# Mutational analysis of a nanobody designed against ErpA

The target is the iron-sulfur cluster insertion protein ErpA from Chromohalobacter salexigens.

Target sequence: MSGAESFVPAPMYLTDAAAQRLGALVEEEGNPGLKLRVYVTGGGCSGFQYGFDFADTVGDEDTIIENGTASMVVDALSYQYLVGSTVDFEEGLAGARFIIKNPNATSTCGCGASFAV

Starting nanobody, numbered sequentially along the chain: EVQLLESGGGEVQPGGSLRLSCAASGFTLSNYVMSWYRQAPGKQREWVSIIGGIGYTEYAESVKGRFTISRDNAKNTLYLQMSSLRAEDTAVYYCARILGGTVRGGIATARVYWGQGTLVTVKP

Predicted structure:
Amino acid sequence: MSGAESFVPAPMYLTDAAAQRLGALVEEEGNPGLKLRVYVTGGGCSGFQYGFDFADTVGDEDTIIENGTASMVVDALSYQYLVGSTVDFEEGLAGARFIIKNPNATSTCGCGASFAV
Amino acid sequence: EVQLLESGGGEVQPGGSLRLSCAASGFTLSNYVMSWYRQAPGKQREWVSIIGGIGYTEYAESVKGRFTISRDNAKNTLYLQMSSLRAEDTAVYYCARILGGTVRGGIATARVYWGQGTLVTVKP
């Protein structure tokens, strides 16, 4: 049994649009170590919920996804639900927000904050 | 304690099939991204396949279409179904639990806990 580092395909992505928006938020906060934490919890109208938070710490089993100077962090348990997903940023009639495009979700609530598998 | 125990390896003719199993203990397999790697004699260990918690799978180009990763959550077991086997598939196959890492510029590096491996030999 070993904890040595090995190649893995890049199974989660942060778009340029999301990275740019995150960079702007980090600059506004004046904290260059600030990262976007993306997580999944049980609940919501479809059985699971996506969540976003800001964090400046990284746990030992977290995955860090970098795009330029922007960083996104995902804990190990959430990562299993998010592999293959893209985090994007959307501006529209419903407002501006980070969104998750998860090709493995079988349905998404109308608000986009929850999904079913 | 975390343990990964591979089985199902053996000797097979070209074009044949084998199913590898990886029994996990000490953790709930369905809570983690899981993977298979292999190491042929005299070569570096290489990634074969990955599976996420909600059905995401991906394969190395050399095995795509011939190998299928799956899991049985009730048995806490990961599988690799191998078909259309070729001599170049001869290797020790390792089950792996993926433990965080870094993705930068499309290149991912993760910490990996390995099983002990199971030998697959495809006769020439």
């Amino acid at each position: 049994m070993s904890g040595a580092e090995s190649f893995v395909p890049a199974p989660m992505y942060l778009t340029d649009a999301a990275a740019q928006r995150l960079g702007a938020l980090v600059e506004e906060e004046g904290n260059p170590g600030l990262k976007l934490r993306v997580y999944v919890t049980g609940g919501g109208c479809s059985g699971f919920q996506y969540g976003f938070d800001f964090a400046d710490t990284v746990g030992d089993e977290d995955t860090i996804i970098e795009n330029g100077t922007a960083s996104m962090v995902v804990d190990a348990l959430s990562y299993q639900y998010l592999v293959g997903s893209t985090v994007d940023f959307e501006e529209g009639l419903a407002g501006a927000r980070f969104i998750i495009k998860n090709p493995n979700a079988t349905s998404t609530c109308g608000c986009g904050a929850s999904f079913a598998v | 304690e975390v343990q990964l125990l591979e089985s199902g390896g053996g000797e097979v003719q070209p074009g044949g099939s084998l199913r590898l199993s990886c029994a996990a203990s000490g953790f709930t397999l369905s809570n983690y991204v899981m993977s298979w790697y292999r190491q042929a004699p005299g070569k570096q260990r290489e990634w074969v396949s990955i599976i996420g918690g909600i059905g995401y799978t991906e394969y190395a180009e050399s095995v795509k279409g011939r190998f299928t990763i799956s899991r049985d959550n009730a048995k806490n077991t990961l599988y690799l179904q191998m078909s259309s086997l070729r001599a170049e598939d001869t290797a020790v196959y390792y089950c792996a639990r993926i433990l965080g890492g870094t993705v930068r510029g499309g290149i991912a590096t993760a910490r990996v806990y390995w099983g002990q491996g199971t030998l697959v030999t495809v006769k020439p």

All structures and binding changes are computed rather than measured, and reflect a model's assessment of each variant's interface.

## 1. Thr102Ile and Arg111Lys

The first variant mutates Thr102 and Arg111 in the nanobody's third binding loop, CDR3. Neither has assignable contacts, because the starting design cannot be placed reliably on ErpA. Predicted binding with these mutations holds about level. The placement stays uncertain, and the starting design remains the current lead.

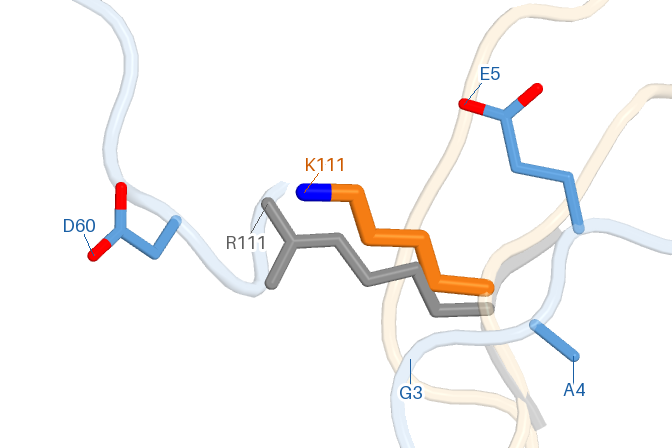
Arg111Lys, with the old side chain in gray, the new one in orange, and target residues Gly3, Ala4, Glu5 and Asp60 in blue. Here and below, any dashes link polar atoms that lie close in one sampled model; some don't hold up in repeat predictions, and the text doesn't count them.

## 2. Ala110Leu and Tyr113Trp

Ala110 and Tyr113, CDR3 residues without known partners, both become larger. Our calculations indicate that the pair is roughly neutral toward complex formation, and it is not retained. Leu110 rests against target Val8 and forms a backbone hydrogen bond with target Ser6. Trp113 lies against ErpA's Met1 and Ser2, hydrogen bonding to the Met1 backbone. Chain ends are often mobile, which may explain why these contacts bring no clear gain.

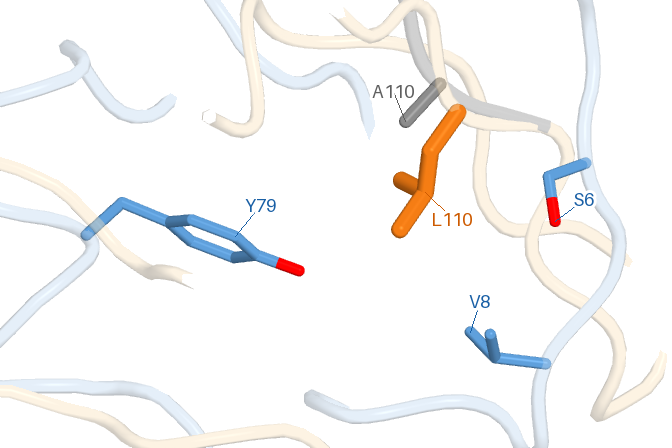
Ala110Leu beside target residues Ser6, Val8 and Tyr79.

## 3. Ile54Glu and Gly100Ala

This variant puts a negative charge at Ile54 in CDR2 and adds a methyl group to Gly100 in CDR3, neither of which has defined contacts. The mutations are expected to weaken binding and are discarded. No dependable complex emerges to show why.

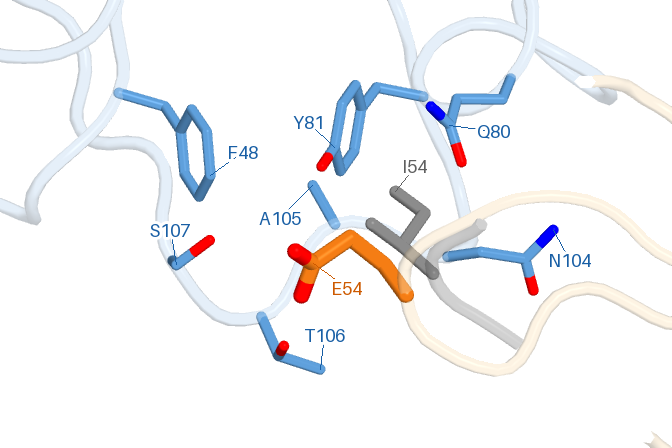
Ile54Glu among target residues including Phe48, Gln80, Tyr81 and Asn104.

## 4. Asn31Phe

In CDR1, the polar Asn31, whose partners are undetermined, becomes an aromatic residue. Modelled binding with Asn31Phe is essentially unchanged. The nanobody still lacks a settled orientation, and the current lead stands.

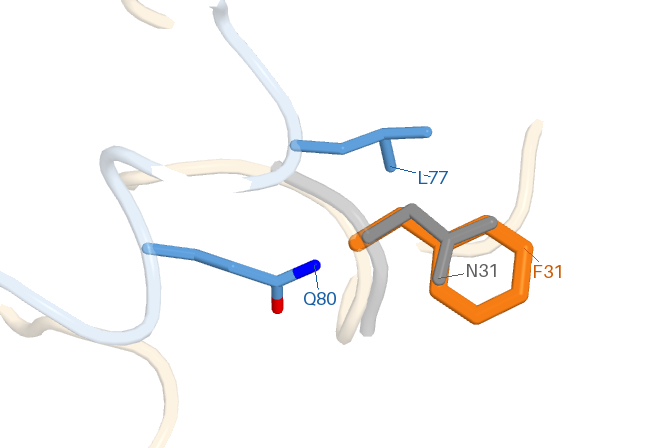
Asn31Phe with target residues Leu77 and Gln80.

## 5. Val103Ile and Arg104Asn

Two CDR3 neighbors without established contacts change together: Val103 gains a carbon and Arg104 loses its charge. The calculations show little effect on complex formation, so neither mutation is kept. Ile103 meets target Ala10, Thr63 and Ile65, while its backbone hydrogen bonds to those of Ile64 and Glu66, as in strand pairing. Asn104 also contacts and hydrogen bonds to target Glu66. This arrangement alone is apparently insufficient to improve the design.

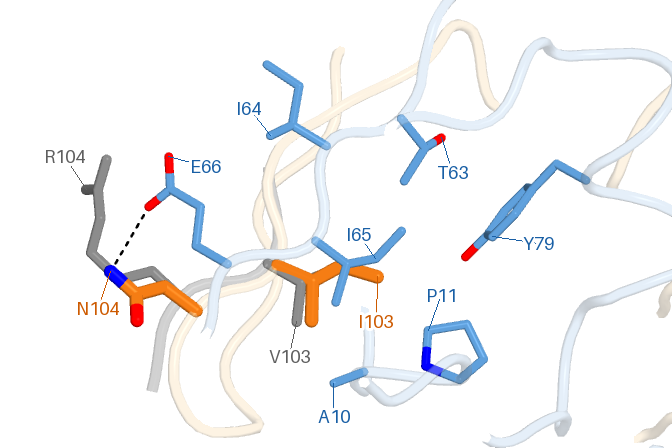
Val103Ile and Arg104Asn alongside target residues including Ala10 and Thr63 to Glu66.

## 6. Val103Ile and Val112Ile

Here Val103 and Val112, both in CDR3 and both unplaced in the current lead, become isoleucine. The combination is expected to weaken binding and is dropped. It yields no reliable geometry. The contrast with variant 5 suggests that the accompanying mutation matters.

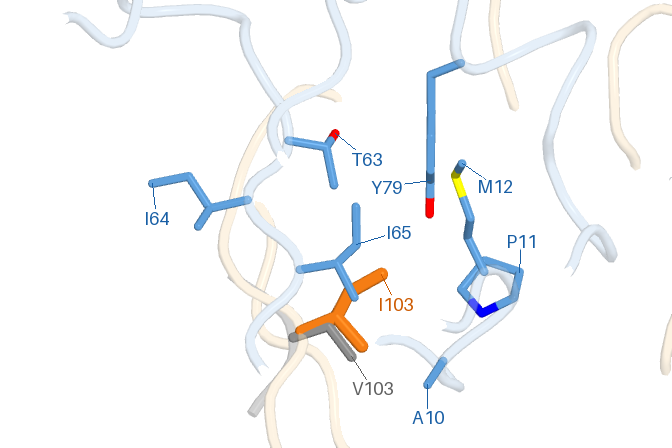
Val103Ile near target residues including Ala10, Pro11, Thr63 and Ile65.

## 7. Gly101Asn and Gly105Lys

Gly101 and Gly105, whose contacts are unknown, both acquire side chains. Predicted binding worsens, and the glycines stay. The complex is unresolved, but glycine permits backbone angles and close approaches that CDR3 may need.

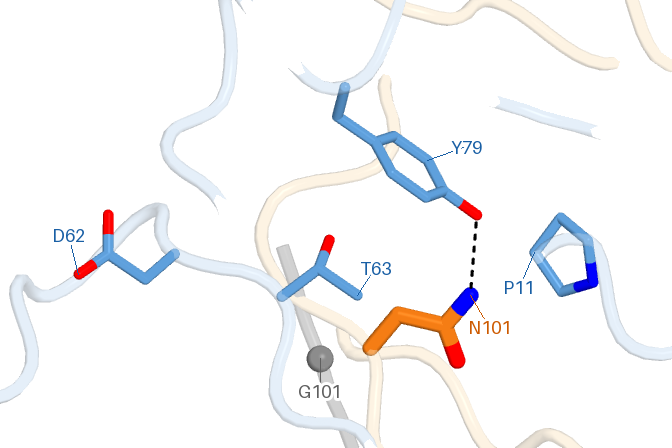
Gly101Asn with target residues Pro11, Asp62, Thr63 and Tyr79.

## 8. Ile54Tyr and Thr102Phe

Aromatic rings replace Ile54 in CDR2 and Thr102 in CDR3, again at positions without assigned partners. Our calculations indicate that this disfavors complex formation, and the variant is set aside. With no trustworthy structure, the loss cannot be traced to either ring.

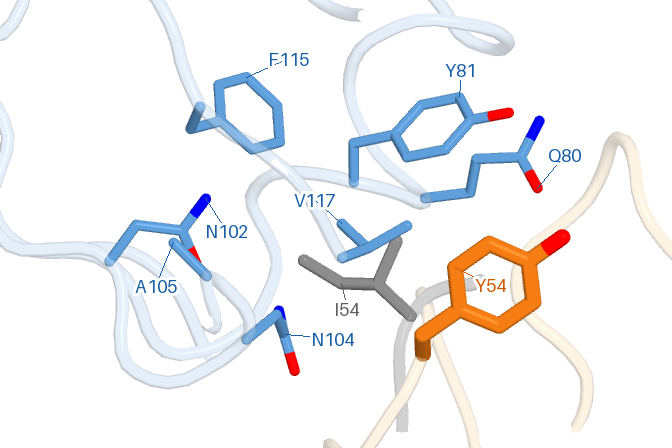
Ile54Tyr among target residues including Tyr81, Asn104, Phe115 and Val117.

## 9. Val33Pro and Val112Ile

Val33 in CDR1 becomes proline and Val112 in CDR3 becomes isoleucine; neither valine has a defined place on ErpA. These mutations are expected to weaken binding, leaving the current lead unchanged. The binding mode remains uncertain. Proline may distort CDR1, although Val112Ile, shared with variant 6, could also be responsible.

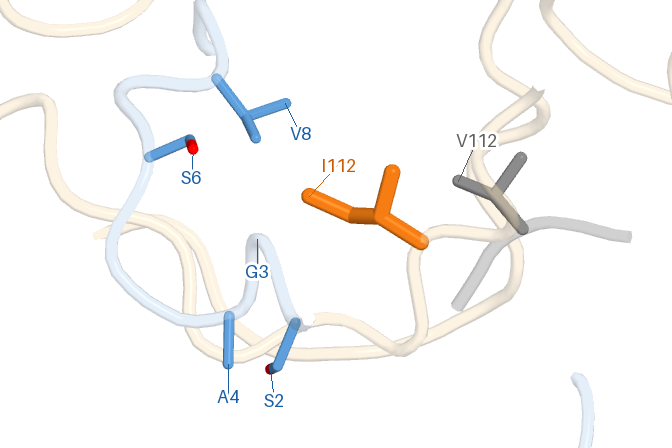
Val112Ile beside target residues Ser2, Gly3, Ala4, Ser6 and Val8.

## 10. Gly53Asp and Leu99Asn

Gly53 in CDR2 becomes acidic and Leu99 in CDR3 becomes polar, with no prior contacts available for comparison. Computed binding declines, and the pair is rejected. The model again fails to settle on a complex, so the cause is unclear.

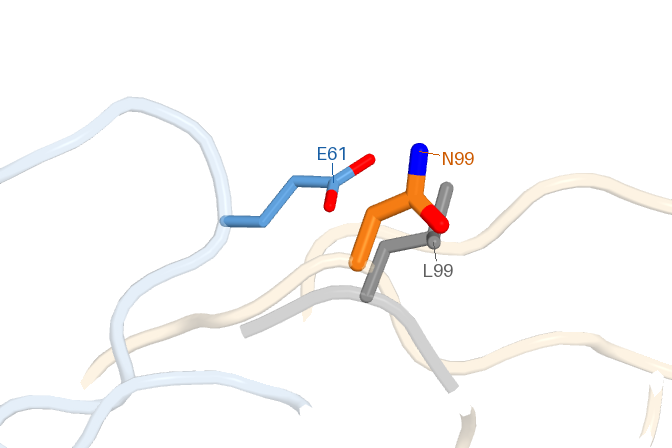
Leu99Asn with target residue Glu61.

## 11. Ala110Tyr and Tyr113Leu

This variant revisits Ala110 and Tyr113, still without defined partners in the current lead. Our calculations indicate that the mutations strongly favor complex formation, and the variant becomes the current lead.

Tyr110 lies against target Val8 and Tyr79 and hydrogen bonds to the latter, whereas Leu113 makes no persistent contact. Tyrosine thus spans ErpA's N-terminal segment and a helix that the leucine of variant 2 does not reach. This bridge is a plausible source of the gain, though an indirect contribution from Tyr113Leu cannot be excluded.

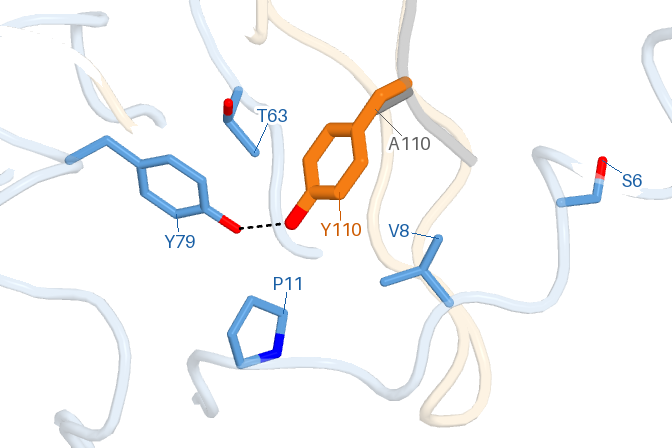
Ala110Tyr among target residues Ser6, Val8, Pro11, Thr63 and Tyr79.

## 12. Ile107Arg and Tyr110Ala

In CDR3, Ile107, which rests on target Phe7, becomes arginine, while Tyr110, the partner of target Val8 and Tyr79, reverts to alanine. The pair is expected to weaken binding greatly and is not adopted. The nanobody loses its well-defined placement. Removal of the tyrosine ring and hydroxyl is the likely cause, given variant 11, but this comparison does not separate it from the arginine's effect.

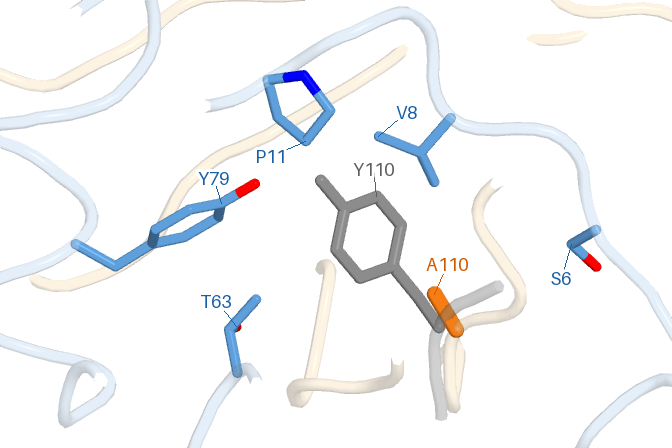
Tyr110Ala with target residues including Val8 and Tyr79.

## 13. Ile54Glu and Val103Leu

Glutamate replaces Ile54, which touches target Tyr81, Asn104 and Val117. Leucine replaces Val103, which contacts target Ala10 and Ile65 and pairs with the backbone of Ile64 and Glu66. Predicted binding worsens sharply, so the current lead is kept.

No reliable complex remains. A carboxylate may be costly in the partly hydrophobic surroundings of position 54, consistent with variant 3. Leucine also lacks the β-branching that suits valine to an extended strand, so either mutation could contribute.

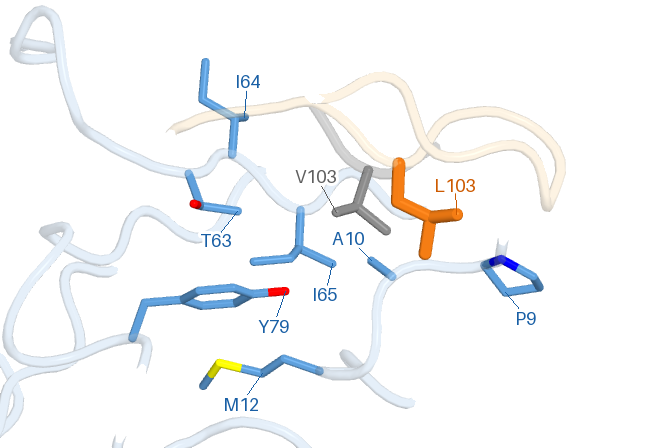
Val103Leu near target residues including Ala10, Thr63, Ile64 and Ile65.

## 14. Val103Ile

Val103, lying against target Ala10 and Ile65, now becomes isoleucine with no accompanying mutation. The calculations indicate that this slightly favors complex formation, and the variant becomes the current lead.

Ile103 preserves those contacts and the backbone bonds to target Ile64 and Glu66, and also reaches Pro11 and Thr63. Elsewhere, binder Val112 gains contact with target Ala4. The extra carbon probably fills space while retaining β-branching. In variants 5 and 6, so small a benefit may have been masked by the second mutation or the absence of Tyr110.

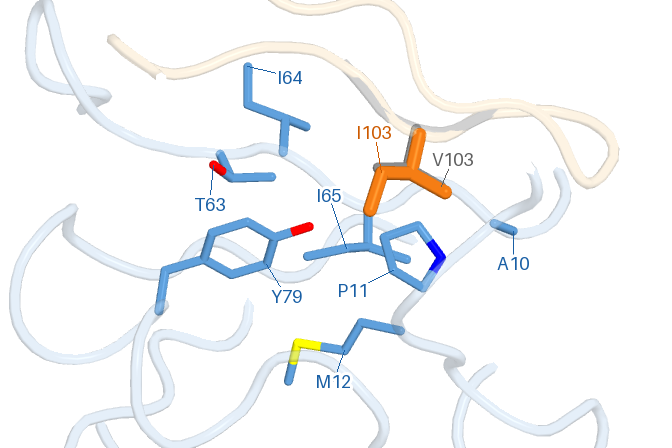
Val103Ile among target residues including Ala10, Pro11, Thr63 and Ile65.

## 15. Glu58Asn and Ile107Arg

Glu58 in CDR2, which has no lasting contact with ErpA, becomes asparagine, and Ile107, against target Phe7, becomes arginine. These mutations are expected to improve binding, and both enter the current lead.

Arg107 keeps the Phe7 contact and adds a salt bridge to target Glu5, while Asn58 only grazes target Pro9. Binder Val112 and Trp114 lose contact with target Ala4. Arginine's long aliphatic stem and charged tip seem well matched to neighboring aromatic and acidic residues, which further implicates Tyr110Ala in variant 12. Removing the charge of Glu58 may also help against this acidic target, so neither mutation earns sole credit.

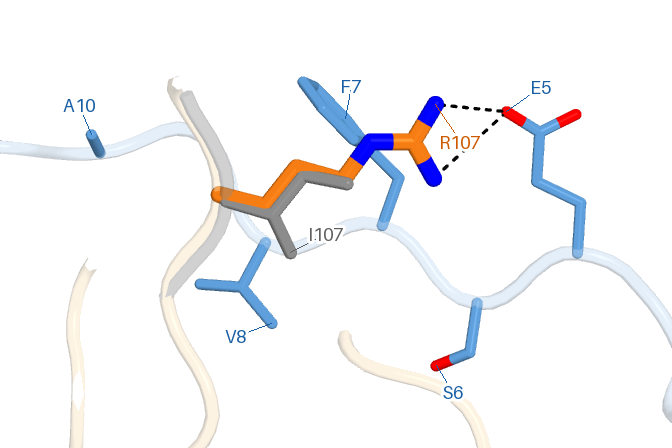
Ile107Arg beside target residues Glu5, Ser6, Phe7, Val8 and Ala10.

## 16. Ile54Trp and Tyr110Leu

Tryptophan replaces Ile54, which contacts target Tyr81, Asn104 and Val117, and leucine replaces Tyr110, which bridges target Val8 and Tyr79. Modelled binding becomes far weaker, and the variant is discarded.

Leu110 retains only Val8. Trp54 keeps Tyr81 but exchanges its other partners for target Val40, Phe48 and Tyr50. The wider interface shifts too: binder Tyr56 moves from target Pro11 to Asn104, binder Tyr32 leaves target Leu77, and binder Gly106 loses its backbone bond to target Ala10. A new hydrogen-bonded contact between binder Tyr37 and target Ser6 does not compensate. Both the bulky indole and the broken link to Tyr79 could drive this rearrangement.

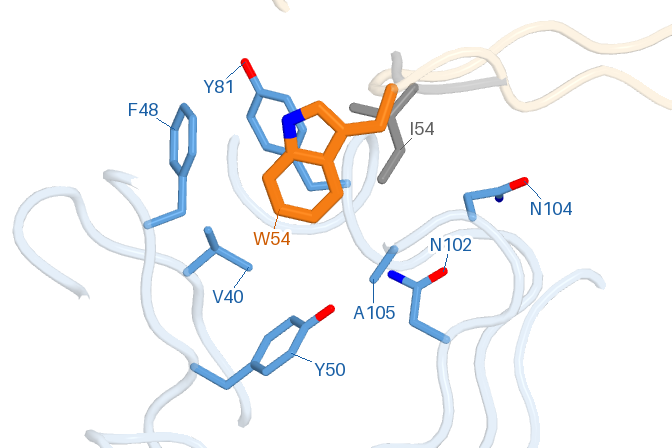
Ile54Trp among target residues including Val40, Phe48, Tyr50 and Tyr81.

## The resulting design and the preferences of ErpA

Variant 15 is the best design overall, with predicted binding far better than that of the start. It carries Glu58Asn, Val103Ile, Ile107Arg, Ala110Tyr and Tyr113Leu, and its interface is modelled with confidence.

Final sequence: EVQLLESGGGEVQPGGSLRLSCAASGFTLSNYVMSWYRQAPGKQREWVSIIGGIGYTNYAESVKGRFTISRDNAKNTLYLQMSSLRAEDTAVYYCARILGGTIRGGRATYRVLWGQGTLVTVKP

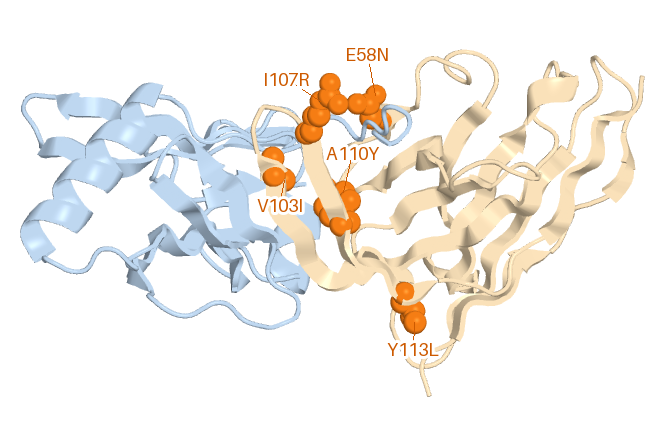
The whole final complex, with ErpA in pale blue, the nanobody in pale orange, and side chains that differ from the start as orange spheres.

The predictions favor a CDR3 that pairs its backbone with two stretches of ErpA. Binder Gly101 and Ile103 bond along target Asp62 to Glu66, while binder Gly106 and Ala108 bond to target Ala10 and Val8. Around them, binder Arg97, Arg104 and Arg107 form salt bridges with target Glu61, Glu66 and Glu5, respectively. CDR1 residues 31 to 33 and CDR2 residues Gly53, Ile54 and Tyr56 cover the largely helical target region from Ala76 to Gly84.

The preferred side chains are tyrosine at 110 to link target Val8 and Tyr79, a β-branched hydrophobic residue at 103, arginine at 107 alongside a neutral residue at 58, and a medium-sized aliphatic residue at 54. The predictions disfavor variants that shrink Tyr110, put glutamate or an aromatic ring at 54, place leucine at 103 or proline at 33, or replace the tested loop glycines. Of these preferences, only the slight advantage of isoleucine over valine at 103 is isolated by a single mutation; the rest are inferred from paired changes.